User: How does this nanobody sit on its target, the ribonuclease VapC from Nevskiaceae?

Target: MKYLLDSNIVVAAIKGRLPVAVRLSSMRPGDIAVPIIAKMEAEMALRADTRAQNRYGKLLREFFANVRVLDFGAAEAQHAITLGGYQRQGGGAPMDNYNLLVAATALAHQLVLVTDDTLAFADVPGLDVENWLRAAV

Starting design: EVQLQESGGGLVQAGGSLRLSCAASGSSKDFPIMGWYRQAPGKQREVVAVIDYLWFDNYVDSVKGRFTISRDNAKNTVYLQMNSLKPEDTAVYYCNVLTFRGGIFQEWGKGTLVTVSS

Predicted complex (target, then binder):
Amino acid sequence: MKYLLDSNIVVAAIKGRLPVAVRLSSMRPGDIAVPIIAKMEAEMALRADTRAQNRYGKLLREFFANVRVLDFGAAEAQHAITLGGYQRQGGGAPMDNYNLLVAATALAHQLVLVTDDTLAFADVPGLDVENWLRAAV
Amino acid sequence: EVQLQESGGGLVQAGGSLRLSCAASGSSKDFPIMGWYRQAPGKQREVVAVIDYLWFDNYVDSVKGRFTISRDNAKNTVYLQMNSLKPEDTAVYYCNVLTFRGGIFQEWGKGTLVTVSS
């Protein structure tokens, strides 16, 4: 495992967005993981839009059935506790709860986080971040 | 294993048209994303177009309005209709498929040469 995909990247992959499709075409089986938080977020987003659910719901289910989904357990929680303490002490901008849990999962597994929302993670120590939807991060 | 076979390449004059085909065969029949890439001499392979199994397509800007990707899911075949061809479209064109079955898995065709003369 090398990359952890945020929900916005999973949705882009399902929709065949060119920059994401290109990166996936160079990957090996098992290079990709998704945090359970991003799976939850992607499924909730599709179910909120009947047209999107009808178009992509089956494909999204097939995607999650065939890539590794990382649970959020004690190791991830410890990273979230440490990161939350760092931010409360003025060590970077506060994160929303979903982003905190996603960052903690990436840190716990030493994975590169792939997200279109790179600014939300810019101040996380030890976290490598890439944006496959844009040229710069 | 999945095997990809491209056809339809050749020599054509600028302003002409070609239609590329790529048939996928083997044990897997479900390809969420199929696509065409090209590699010109001395350049890196670049994306041309991709299409998902619901026929939503995406194109690199340089071919928009000139190229059309399509697929036949029953035959596991992807097509590239190339119109208004330019000398800069000269390249080896490769078919690619992505599947989520067994993890993210991709296969490449052997390529078909397209030469556009001025």
């Amino acid at each position: 495992m090398k990359y952890l995909l945020d929900s916005n990247i999973v949705v882009a992959a399902i929709k065949g967005r060119l920059p994401v499709a290109v990166r996936l075409s160079s990957m090996r089986p098992g290079d990709i993981a998704v945090p359970i938080i991003a799976k939850m977020e992607a499924e909730m987003a599709l179910r909120a839009d009947t047209r999107a659910q009808n178009r992509y719901g089956k494909l999204l289910r097939e995607f999650f059935a065939n890539v590794r989904v990382l649970d959020f357990g004690a190791a991830e929680a410890q990273h979230a506790i440490t990161l939350g303490g760092y931010q409360r002490q003025g060590g970077g901008a506060p994160m929303d709860n979903y982003n905190l849990l996603v960052a903690a999962t990436a840190l716990a597994h030493q994975l590169v986080l792939v997200t279109d929302d790179t600014l939300a993670f810019a101040d996380v120590p030890g976290l490598d971040v890439e944006n496959w939807l844009r040229a710069a991060v | 294993e999945v095997q990809l076979q491209e056809s339809g390449g050749g020599l054509v004059q600028a302003g002409g048209s070609l239609r590329l085909s790529c048939a996928a065969s083997g044990s897997s029949k479900d390809f969420p994303i199929m696509g065409w890439y090209r590699q010109a001499p001395g350049k890196q392979r670049e994306v041309v177009a991709v299409i998902d199994y619901l026929w939503f397509d995406n194109y690199v800007d340089s071919v928009k309005g000139r190229f059309t990707i399509s697929r036949d899911n029953a035959k596991n075949t992807v097509y590239l209709q190339m119109n208004s061809l330019k000398p800069e479209d000269t390249a080896v064109y490769y078919c690619n498929v992505l599947t989520f079955r067994g993890g993210i898995f991709q296969e490449w065709g052997k390529g078909t040469l397209v030469t556009v003369s001025s």

Reply: Numbering each chain sequentially, CDR2 lies against target G16, L18 and R55, while CDR3 reaches target L24, P29, I32, F63, N66 and V67. The framework covers target L18, V22 and S25. None of these binders has been made or assayed, so all structures and outcomes are predictions.

User: The first mutant has P32M, F100S, G102H and G103L. P32 rests on target L59, F100 on F63, and both glycines hydrogen-bond to N66.

Reply: The modelled interface deteriorates, and no reliable pose emerges. Losing an aromatic ring or stiffening the glycine turn could each be responsible.

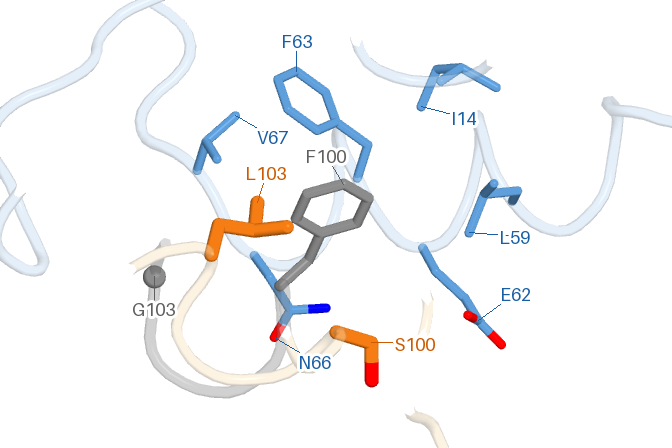
F100S and G103L on the earlier pose near target F63 and N66, with old side chains gray, new ones orange and the target blue. Dashes in these pictures mark polar contacts in a single prediction; some don't hold up in repeat predictions, and the text doesn't count them.

User: What about D30S, F56D, L98I and I104V? D30 has no lasting contact, F56 meets target R55, L98 meets L24, and I104 meets L24, I32 and V67.

Reply: It scores level with the start, which we keep. I98 still touches target L24, but D56 and V104 only graze the target. New packing, binder D52 on target K15 and binder L54 on target Y56, may compensate.

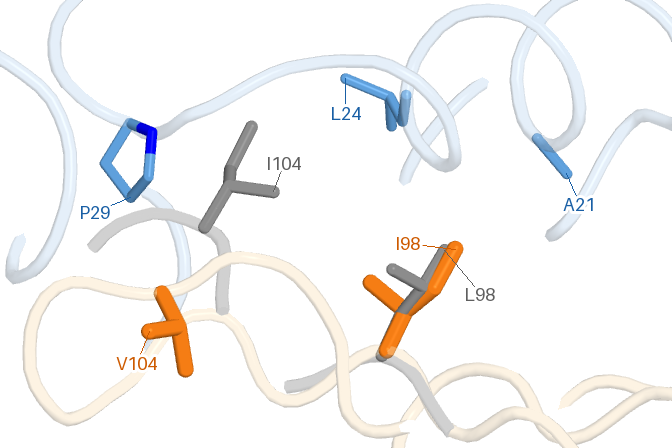
I104V and L98I near target A21, L24 and P29.

User: And V50P with Y59F? V50 packs against target L18, which Y59 brushes.

Reply: The pair is predicted to be harmful, leaving the pose uncertain. Proline lacks a backbone NH and may disturb the strand there.

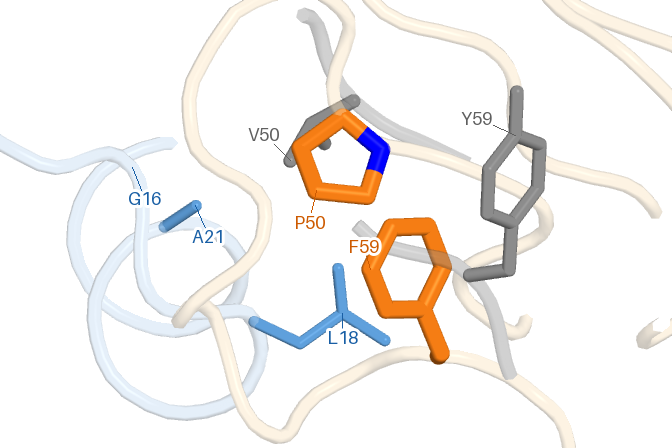
V50P and Y59F on the earlier pose, near target G16, L18 and A21.

User: Suppose V50I, F56L, Y59T and G103A alter those same contacts with target L18, R55 and N66?

Reply: This scores below the start, without a trustworthy pose. Several replacements are mild, and the culprit is unclear.

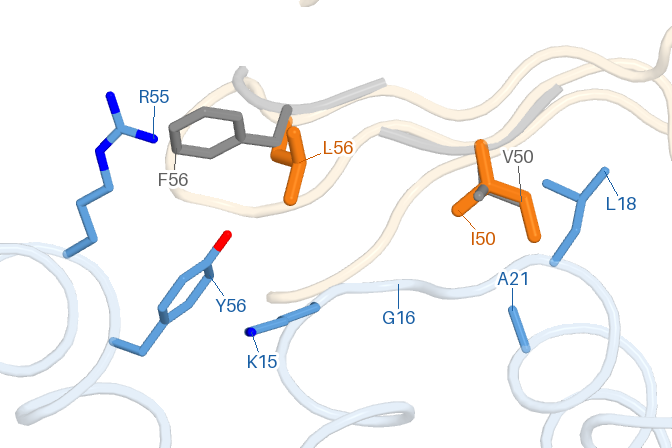
V50I and F56L on the earlier pose, near target L18 and R55.

User: G103 bonds to target N66, and Q106 lies on S25. What do G103L and Q106W do?

Reply: They are predicted to destabilize the complex, and its arrangement becomes unclear. Both add bulk, perhaps more than CDR3 can accommodate.

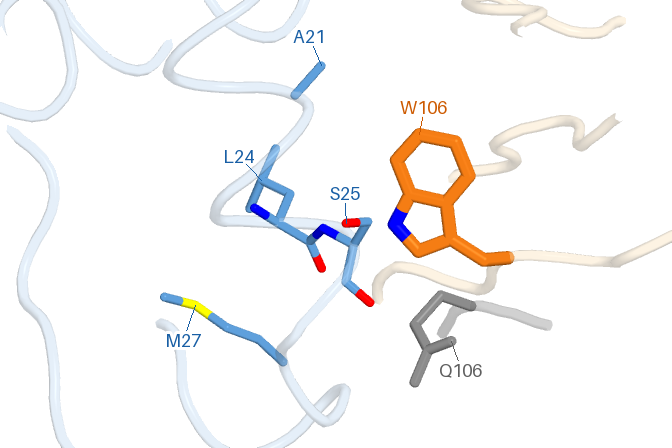
Q106W beside target L24, S25 and M27.

User: How about D52T alone? D52 only skims target I14, K15 and Y56.

Reply: The modelled interface improves greatly, making this the best design so far. T52 packs on target K15, as does binder F56. Binder V50 gains target G16, and L54 shifts from target R55 to Y56, though Y37 loses its bond to target S25. A small, neutral side chain probably costs less to bury than aspartate, letting CDR2 settle in.

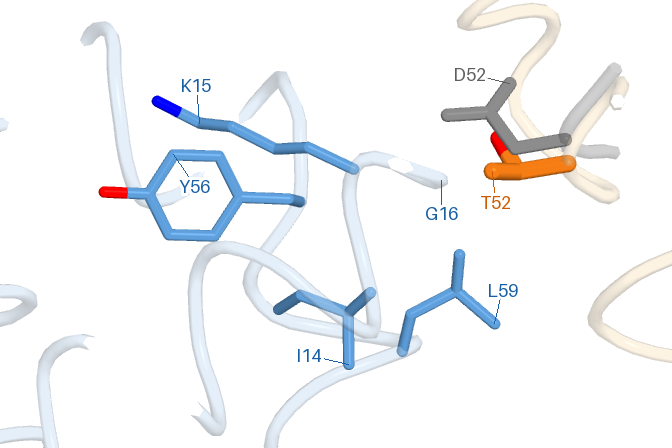
D52T among target I14, K15, G16 and Y56.

User: With T52 in place, what about I33Q? I33 grazes target A13.

Reply: It scores below the best design so far. Q33 hydrogen-bonds to the backbone of target A13, and binder Q106 to that of S25, but packing on target A21, L24 and Y56 is lost. The new bonds apparently cannot repay that.

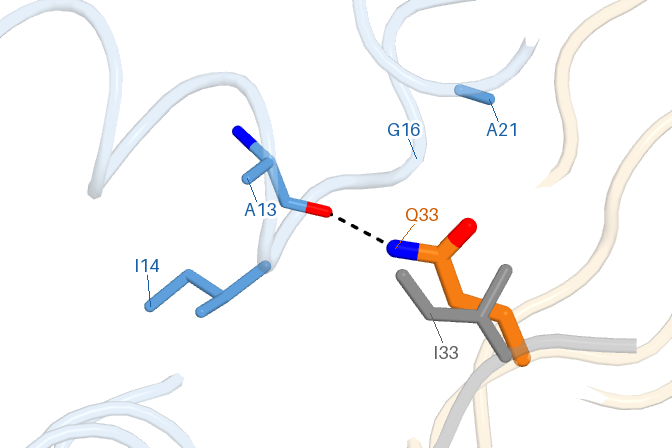
I33Q near target A13, I14 and A21.

User: Next are K29F and L98I. K29 has no regular partner, and L98 touches target L24.

Reply: Together they are predicted to stabilize the complex, and both carry forward. F29 stays off the target, I98 keeps L24, and binder N96 now packs on target S25. These small differences hardly explain the gain or show which replacement supplies it.

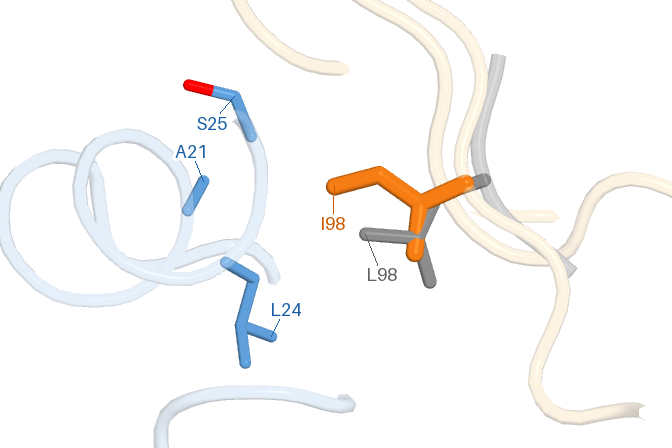
L98I beside target A21, L24 and S25.

User: What of F56W, N96D, G102S and G103A? F56 now touches target K15, R55 and Y56, and N96 touches S25. G102 skims P29, G30 and N66, while G103 bonds to G30's backbone.

Reply: The modelled interface deteriorates sharply. W56 and D96 add hydrogen bonds to target K15 and S25, and A103 keeps its bond. However, packing on target Y56 disappears, as do the bonds from binder Q106 and W108 to the target backbone, which may outweigh the additions.

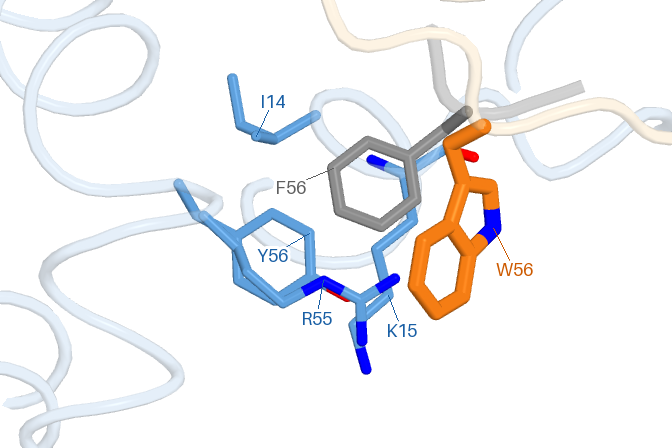
F56W near target K15, R55 and Y56.

User: And I33Q, G102R, I104V and Q106S? I33 and G102 make glancing contacts, I104 covers target I32 and V67, and Q106 touches S25 and bonds to M27.

Reply: This scores far below the best design so far. V104 drops target V67 but meets L24 and F63, S106 bonds to S25, and R102 adds little. Q33 again bonds to target A13 while packing on Y56 vanishes, so it probably contributes.

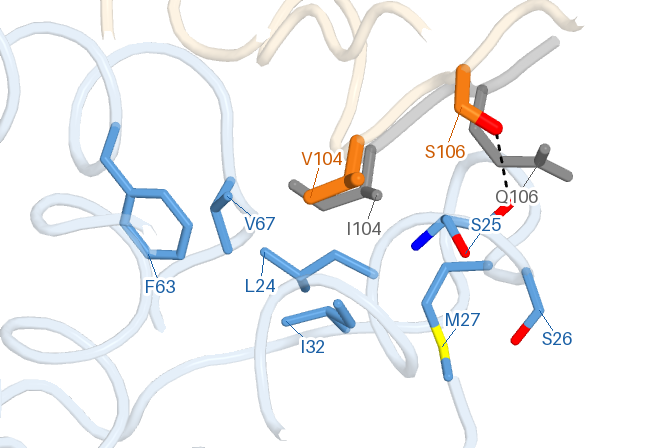
I104V and Q106S near target S25, I32, F63 and V67.

User: Consider L54E, F56Q, Y59L and R101Y. L54 lies on target Y56 and L59, and F56 on K15, R55 and Y56. Binder Y59 and R101 brush target L18 and N66.

Reply: They are predicted to be harmless but bring no gain, so are not kept. E54 retains target L59, Q56 hydrogen-bonds to R55, and binder D30 pairs with target K58 while nearing like-charged E62. Polar contacts may offset the lost packing on target Y56.

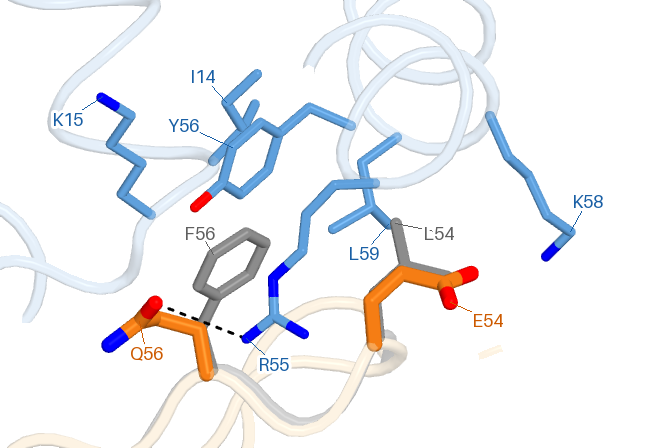
F56Q and L54E near target K15, R55 and L59.

User: What about T52Y, F56W, N58Q and R101T? T52 and F56 share target K15, N58 bonds to the K15 and G16 backbone, and R101 grazes N66.

Reply: They are predicted to destabilize the complex severely. Y52 spreads across target I14, K15, G16, Y56 and L59, and W56 and Q58 bond to the target backbone. Yet binder L54 loses its packing and V50 leaves target G16, suggesting that the larger rings displace their neighbors.

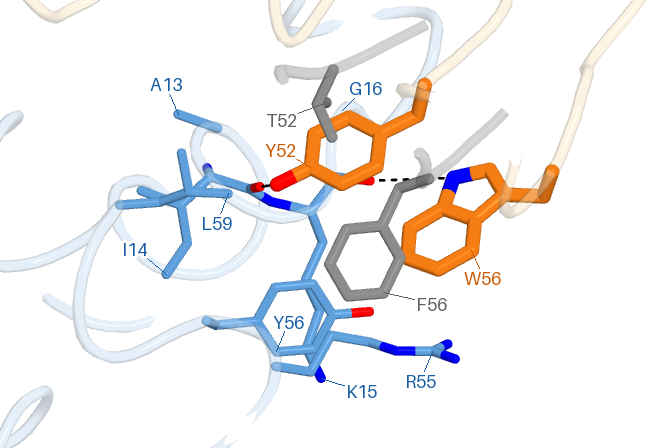
T52Y and F56W near target I14, K15 and Y56.

User: Then Y59A, G103I, I104P and Q106I? The old residues touch target L18, G30, I32 and V67, and S25 and M27, respectively.

Reply: The modelled interface deteriorates badly, with no dependable pose. Isoleucine followed by proline may restrict the CDR3 turn too much.

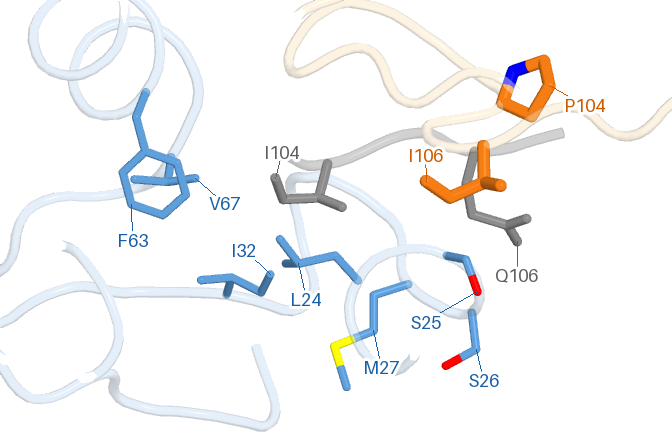
Q106I and I104P near target S25, I32 and V67.

User: How do I33T and T52I fare? I33 skims target A13 and L24, and T52 rests on K15.

Reply: They are predicted to be very harmful, and the binder has no clear placement. Position 33 may need its hydrophobic side chain, or isoleucine may be too large at 52.

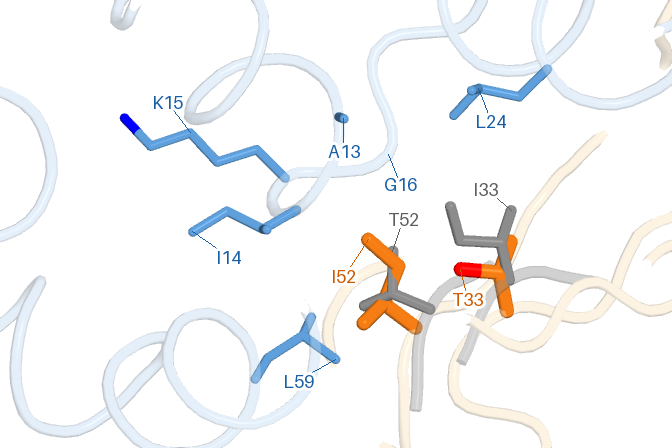
T52I and I33T near target A13, K15 and L24.

User: And D30S by itself, where D30 has no consistent contact?

Reply: The modelled interface is essentially unchanged, so D30 stays. S30 also finds no partner, which probably explains the indifference.

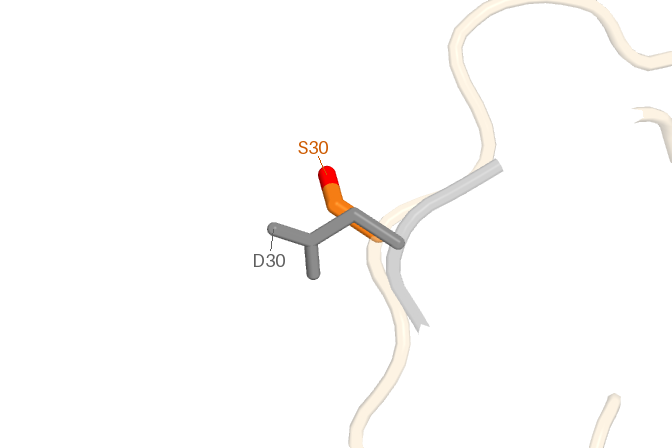
D30S, with no target residue close enough to draw.

User: What about P32N, V50W, T52E and Y59K? P32 touches target L59, V50 covers G16, L18 and A21, T52 meets K15, and Y59 brushes L18.

Reply: This scores far below the best design so far and yields no credible pose. Tryptophan may crowd a snug site, and glutamate returns negative charge to 52, but neither is isolated.

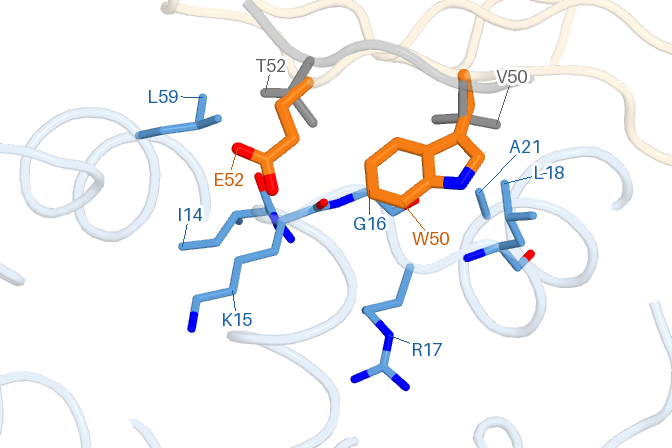
T52E and V50W on the earlier pose, near target K15, L18 and A21.

User: And L54V, W55G, F56D and Q106S? L54 and F56 flank target Y56, W55 has no stable contact, and Q106 meets target S25 and M27.

Reply: The modelled interface improves, and all are kept. D56 forms a salt bridge with target R55 and a hydrogen bond with Y56. V54's backbone bonds to target R55, which G55 grazes, and S106 bonds to target S25. Smaller neighbors may help aspartate reach the arginine, since the earlier mutant with F56D lacked that bridge. No replacement earns the credit alone.

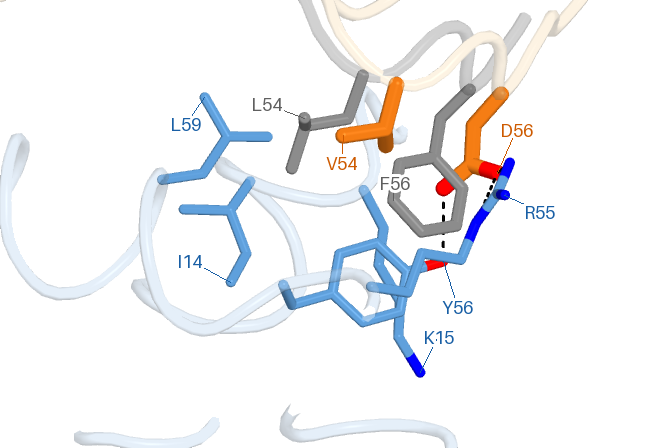
F56D and L54V near target R55, Y56 and L59.

User: Which design is best overall, and what does this target want?

Reply: That last mutant, which scores far above the start and has a confidently predicted interface: EVQLQESGGGLVQAGGSLRLSCAASGSSFDFPIMGWYRQAPGKQREVVAVITYVGDDNYVDSVKGRFTISRDNAKNTVYLQMNSLKPEDTAVYYCNVITFRGGIFSEWGKGTLVTVSS

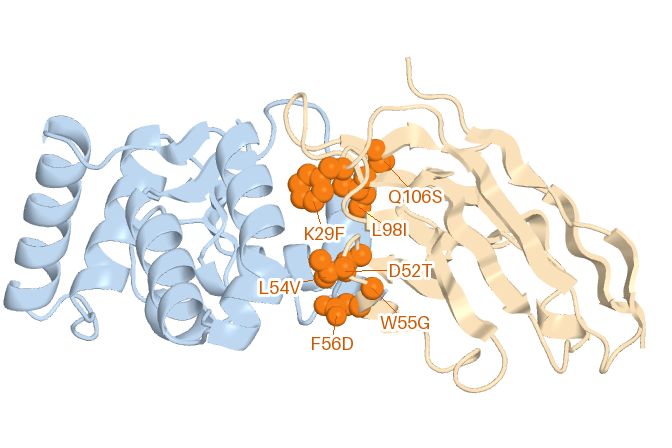
The final complex, with the target pale blue, the binder pale orange and changed side chains as orange spheres.

The predictions favor a compact CDR2. Small, neutral T52 against target K15 has the clearest support. V47 and V50 cover target L18, N58 bonds to the target backbone, and V54 with D56 engages target R55 and Y56.

In CDR3, they favor hydrophobic I98, F100, I104 and F105 against target L24, F63, I32, V67 and P29. G103 and S106 supply hydrogen bonds, and R101 pairs with target E62.

They disfavor glutamine at 33, and extra hydrogen bonds gained at the expense of packing. Replacing V50 or G103, or placing bulky residues at 52 or tryptophan at 56, also looks risky, although those changes appear only in combinations.